The starting design is a nanobody that rests all three CDR loops and part of its framework against the strands of its target, the chromatin protein Cren7 from Halobacteria. Every complex described here is a computed model, and every outcome is a prediction rather than a measurement.

Target sequence: MAVITYETPDGLAEIEVPPSEISYDGSRHHWKVKTDERNGREIHAYIPRERVFAVEVKGKRAGTQITRS

Starting design: EVQLVESGGGLVQPGGSLRLSCAASGFTDDDDFWSWVRQAPGKGLEWIGRILLETGTIYNPSLKSLVTISRDNSKNTLYLQMNSLRAEDTATYYCARRSFSGSGRRIVTILDYDYWGQGTTVTVSS

The two are predicted to dock like this:
Amino acid sequence: MAVITYETPDGLAEIEVPPSEISYDGSRHHWKVKTDERNGREIHAYIPRERVFAVEVKGKRAGTQITRS
Amino acid sequence: EVQLVESGGGLVQPGGSLRLSCAASGFTDDDDFWSWVRQAPGKGLEWIGRILLETGTIYNPSLKSLVTISRDNSKNTLYLQMNSLRAEDTATYYCARRSFSGSGRRIVTILDYDYWGQGTTVTVSS
């Protein structure tokens, strides 16, 4: 599982998803996260890089993990 | 059955340091999300930081230089080390915990954490 932790107006938010359902768009500088699927349609959140505190991949060190401490 | 109990609060002088503890009992999973949160008198909740067993610790950027979160798995205890305390750090400090695979892919905020301690009060005053 991967976890993305980011800033909202209400404070911290966390989304946990399979690693295959989160990706980073380097040209647009945002994270794309699958948050739901309804009636065969995928629903995604697009989280700007500057709002993201960390993307953590459980059991995987390389790739998308960013830790802010 | 499950329980979180904070301890280590009290009166401390400005510039002082304090370590808070959060003892957990009854939890069956070691890789839960485990957070420290505080509430100053008359204010809303302020998230301090979070540990997740296999990935590490993240902090509220505004507090990062003042606090350190650690965990002792053999004692099932979460710690919050606070340094250079000021009057504005006067608050009730809570630990909160949630399971890794709660309601699936939903957005979870600190307000949605399942388990909370009763809090320990820290007063910073001369």

Numbering runs sequentially along each chain, not by an antibody scheme. Binder R50 and R98 form salt bridges across the target's acidic E14, E16 and E56, while binder D31 pairs with target K58. Binder F33 and F100 cover target V3, and framework residues W47 and P61 lie against target L12 and F53. All replacements are in the binder.

What happens with G56H, R105K, I107M and Y113R? In CDR2, G56 grazes target E56. In CDR3, R105 pairs with target E21 near K34 and T35, I107 rests on target I15, and Y113 hydrogen-bonds to target E14.

Result: Predicted affinity is lower, so the starting design stays. The variant cannot be placed reliably on the target, which leaves the cause open.

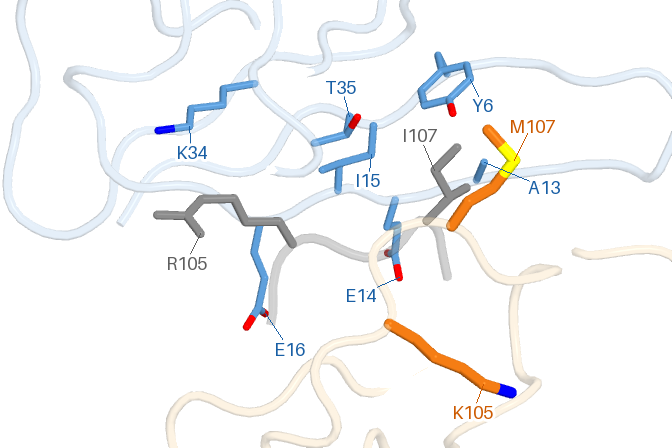
R105K and I107M on the earlier pose near target I15, K34 and T35, with old side chains gray, new ones orange and target residues blue. In every panel, a dashed line is a polar contact in that particular model; only those that persist from model to model count as bonds in the text.

How do R50F, I58Q, R105L and V108A fare? In CDR2, R50 bridges target E14 and E56, and both it and I58 touch target T5. R105 pairs with target E21, and V108 bonds backbone to backbone with target E14.

Result: The variant underperforms the start in silico. Its pose is uncertain, but removing two positive charges that face glutamates is a plausible cost.

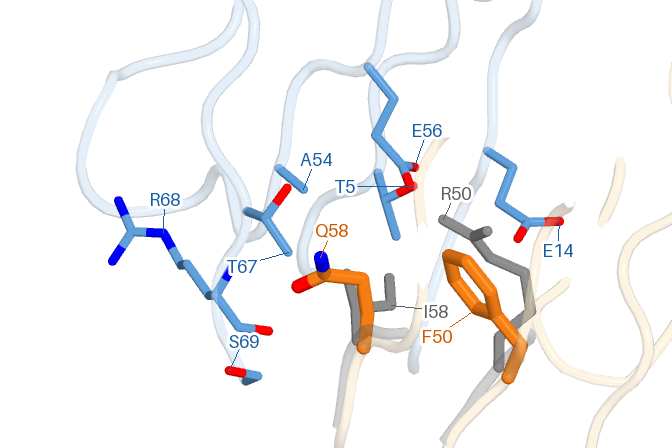
I58Q and R50F overlaid on the earlier pose, near target T5, E14 and E56.

Do F33Y, R50N, G104A and T109Q help or hurt? F33 in CDR1 contacts target V3 and E14, and R50 pairs with target E14 and E56. In CDR3, G104 and T109 skim target E16 and L12, respectively.

Result: The set is expected to hurt. No dependable pose emerges, though a short, neutral asparagine probably cannot stand in for an arginine spanning two carboxylates.

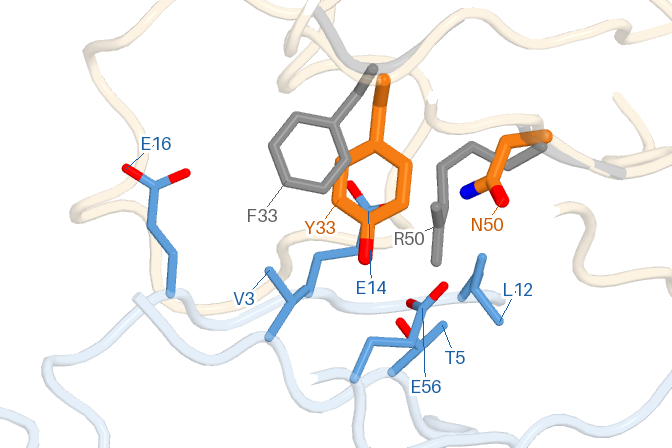
F33Y and R50N overlaid on the earlier pose, near target V3, E14 and E56.

What follows from R98A, F100L and T109N, all in CDR3? R98 bridges target E14 and E16, F100 lies against target M1, V3, E16 and K58, and T109 brushes target L12.

Result: Predicted affinity is lower than for the start. The new contacts are unresolved, but alanine cannot keep R98's salt bridges, which may contribute.

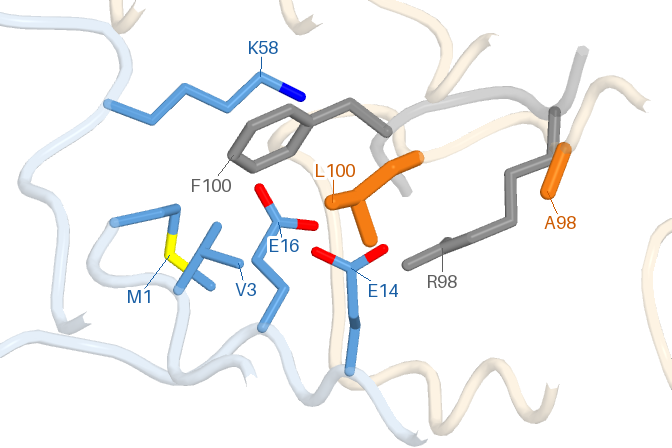
F100L and R98A beside target V3, E14 and E16.

What about R98I and R105I? These arginines pair with target glutamates, the first with E14 and E16 and the second with E21.

Result: This pair underperforms in silico, without a trustworthy pose. Lost charge pairing is a likely reason, though this variant alone cannot say which arginine matters.

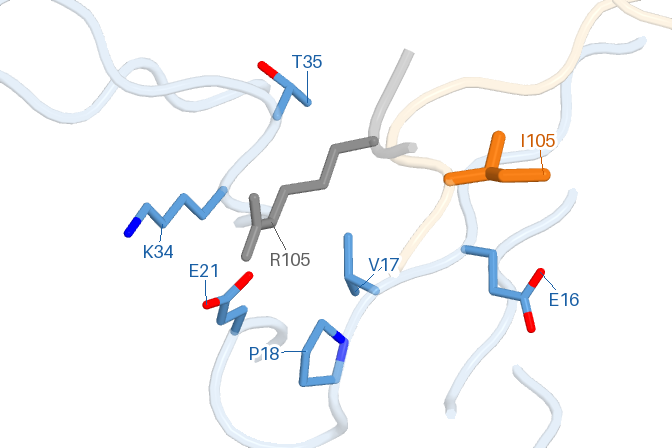
R105I beside target E21, K34 and T35.

How does R105I do alongside L52I and G104N? R105 pairs with target E21, while L52 in CDR2 only grazes target V3 and G104 grazes target E16.

Result: Predicted affinity is about unchanged, and the start remains the best design so far. The pose is uncertain, but tolerance of R105I here suggests that losing R98 was the previous variant's greater problem.

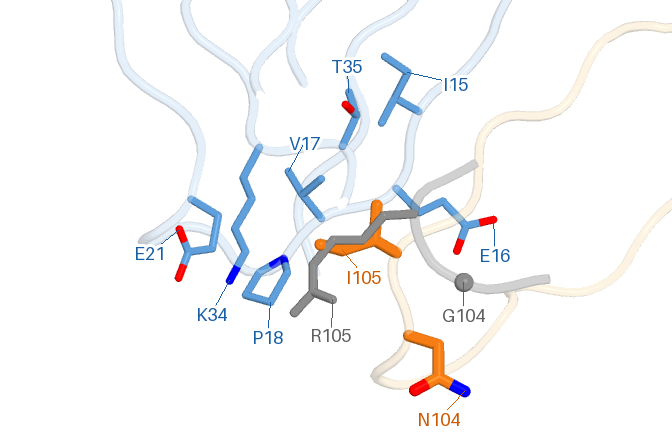
R105I and G104N beside target E16, E21 and T35.

What do E54N, G102R, R105Y and V108S do together? Binder E54 in CDR2 has no steady contact, G102 skims target E16, R105 sits between target E21 and K34, and V108 shares a backbone hydrogen bond with target E14.

Result: The variant outperforms the start in silico, and all four replacements carry forward. In a shifted pose, Y105 lies against target V17 and P18, S108 keeps the backbone bond, N54 brushes target R61, and R102 has no steady partner. Binder R106 gains a backbone bond to target E16 and I107 reaches target T35, while Y113 loses its bond to target E14. Tyrosine may suit this nonpolar patch, and extra backbone pairing may steady CDR3, but no replacement is isolated.

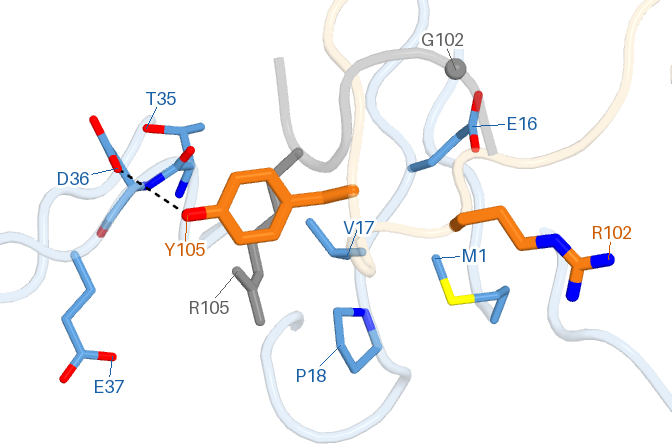
R105Y and G102R beside target E16, V17 and P18.

How do the CDR2 replacements N54L, T55K and I58Y compare with this new best design so far? N54 lightly touches target R61, T55 skims target E56, V57 and G59, and I58 rests on target T5.

Result: Predicted affinity is far lower. Larger side chains might crowd this edge of the interface, but there is no reliable pose to confirm it.

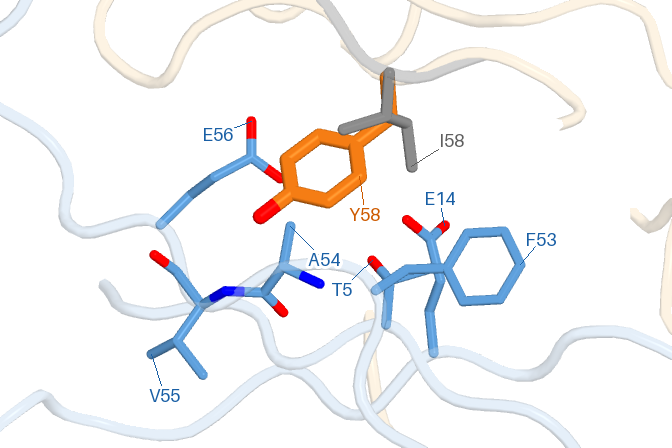
I58Y overlaid on the earlier pose, near target T5 and F53.

What is the effect of F100R and S101L? F100 covers target M1, V3 and E16, and S101 makes a backbone hydrogen bond to target E16.

Result: The pair is expected to hurt and is not kept. Its placement is uncertain; in this setting, the new side chains may not make up for the lost aromatic packing.

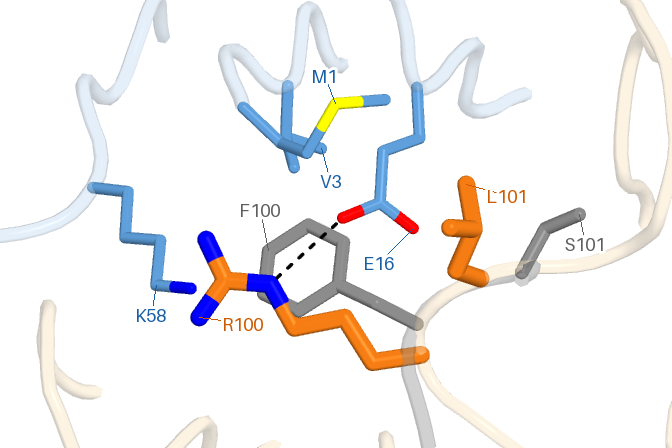
F100R and S101L beside target M1, V3 and E16.

Where do D30Q, L52N, N54F and G104Y lead? D30 in CDR1 has no steady partner, and L52 leans on target E56. N54 grazes target R61, and G104 skims target M1 and E16 through P18.

Result: The variant underperforms by a wide margin in silico, with no settled pose. Lost leucine packing or the bulk of two new rings could be responsible.

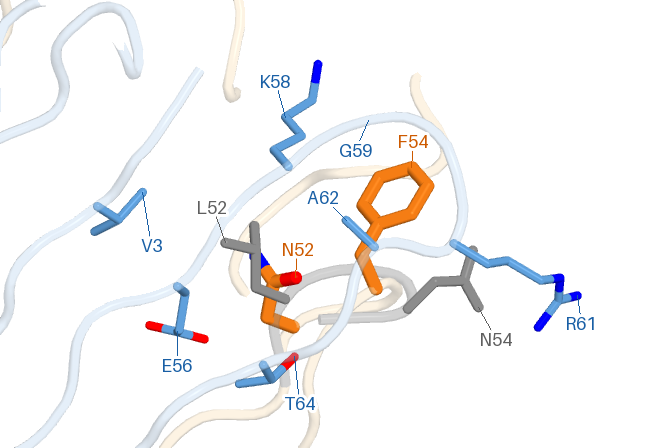
N54F and L52N beside target E56 and R61.

What if F100R comes with Y105R? F100 contacts target M1, V3 and E16, while Y105 covers target V17 and P18.

Result: Predicted affinity is much lower. The new contacts cannot be assigned, but giving up both rings probably strips too much nonpolar packing from CDR3.

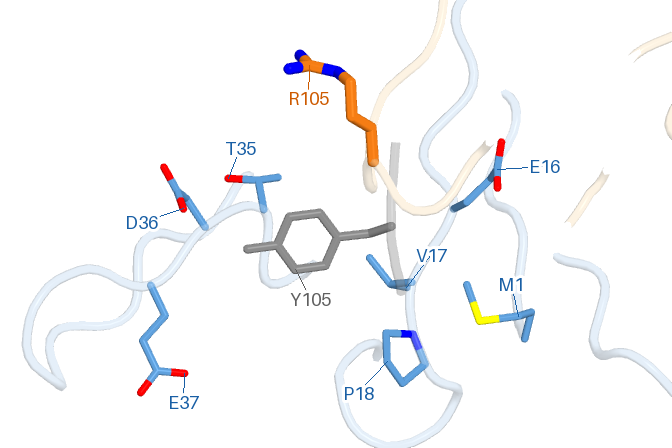
Y105R overlaid on the earlier pose, near target V17 and P18.

How do T55G, F100R and S101L fare together? T55 skims target E56, V57 and G59, F100 covers target M1, V3 and E16, and S101 has a backbone bond to target E16.

Result: This variant strongly outperforms the best design so far in silico, and all three replacements are kept. The pose shifts: R100 forms a salt bridge with target E56, and L101 lies against target M1 and E16 while keeping the backbone bond. Binder L53 gains a backbone bond to target E56, L52 meets target A54, and Y113 regains its bond to target E14, though I110 loses contact with target L12 and E14.

F100R and S101L underperformed without T55G, so glycine makes the difference in this combination. Its small size or flexibility may let CDR2 settle so that R100 reaches target E56. T55G alone is untested.

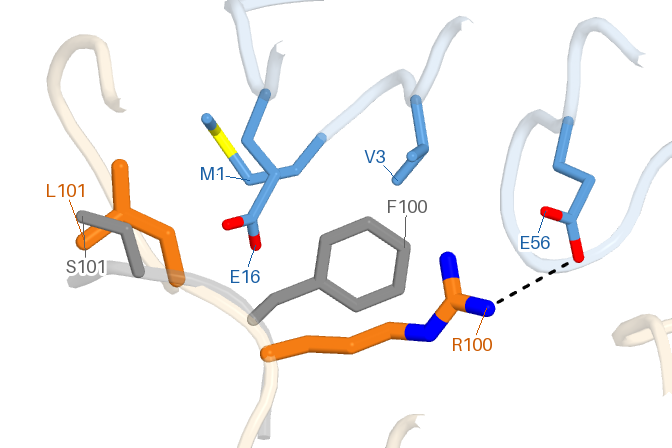
F100R and S101L beside target M1, E16 and E56.

What comes of R50E and R102Y? R50 hydrogen-bonds to target T5 and bridges target E14 and E56, while R102 now lies near the like-charged target K58.

Result: Predicted affinity is far lower, and no credible pose is found. A negative charge between two glutamates probably causes repulsion, consistent with the poorer predictions for the other variants lacking R50.

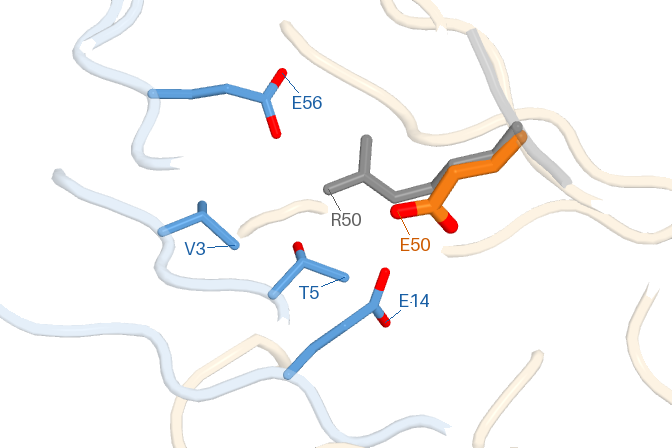
R50E overlaid on the earlier pose, near target T5, E14 and E56.

Do F33W, L53N, N54S and L101V help or hurt? F33 covers target V3, E14 and E16, and L53 lies along target E56 and K58. N54 brushes target A62 and Q65, and L101 contacts target M1 and E16.

Result: They are expected to hurt greatly. The geometry is unresolved, but tryptophan may be too large here, and replacing both leucines may sacrifice packing.

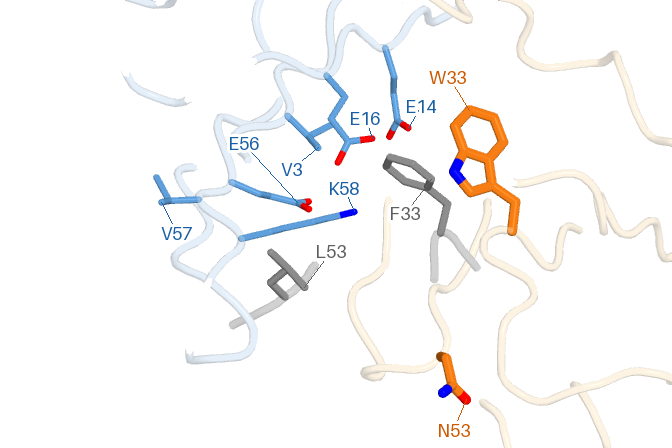
F33W and L53N beside target V3, E14, E56 and K58.

What about D31S, F33R, Y105K and R106V? D31 pairs with target K58, and F33 covers target V3, E14 and E16. Y105 touches target V17, P18, E21, K34 and T35, while R106 holds target E16 by backbone and side chain.

Result: The variant underperforms in silico. R33 forms salt bridges with target E14 and E16, and K105 with target E21. S31 hydrogen-bonds to target K58, which now pairs with binder D29, and I110 returns to target L12. However, V106 keeps only its backbone bond, and L101 loses target M1 and E16. The added charge pairs apparently do not repay the lost packing.

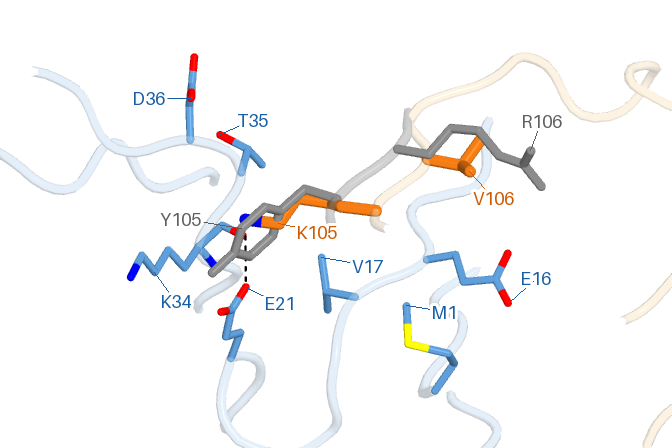
Y105K and R106V beside target E16, V17, E21 and T35.

What happens with S99R and R106K in CDR3? S99 has no steady target contact, while R106 meets target E16 through packing, a salt bridge and a backbone bond.

Result: Predicted affinity is higher, and both replacements are kept. R99 has no steady partner, and K106 retains only the backbone bond, so the contacts do not explain the gain. Extra positive charge near an acidic surface is one possibility.

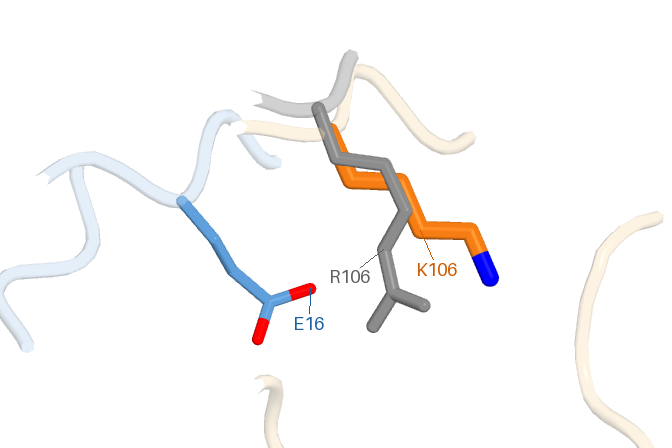
R106K beside target E16.

The best design overall carries E54N, T55G, S99R, F100R, S101L, G102R, R105Y, R106K and V108S. It far outperforms the start in silico, and its interface is modelled with moderate confidence.

Final design: EVQLVESGGGLVQPGGSLRLSCAASGFTDDDDFWSWVRQAPGKGLEWIGRILLNGGTIYNPSLKSLVTISRDNSKNTLYLQMNSLRAEDTATYYCARRRRLRSGYKISTILDYDYWGQGTTVTVSS

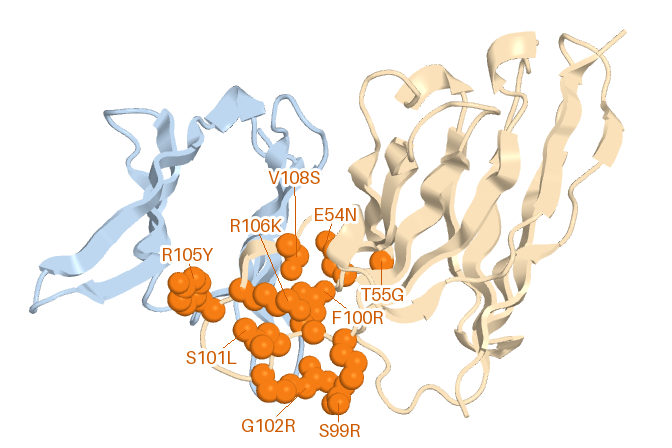
The whole final complex, with the target pale blue, the binder pale orange and side chains that differ from the start as orange spheres.

The predictions favor a binder that meets target E14, E16 and E56 with arginines at 50 and 98. They also favor arginine at 100 with leucine at 101, but only alongside glycine at 55. Packing surrounds these charges: binder F33 on target V3, L52 and L53 around target E56, Y105 on target V17 and T35, and W47, I58 and P61 on target F53. Binder D31 pairs with target K58, and N54 hydrogen-bonds to target Q65. Positions 106 and 108 hold target E16 and E14 through the backbone, a contact that survives changes of side chain.

Because the replacements came in groups, the cautions are inferences. The predictions argue against removing or reversing the charge at 50, removing it at 98, adding bulk around 54, 55 and 58, and trading the rings at 33 and 105 for more salt bridges.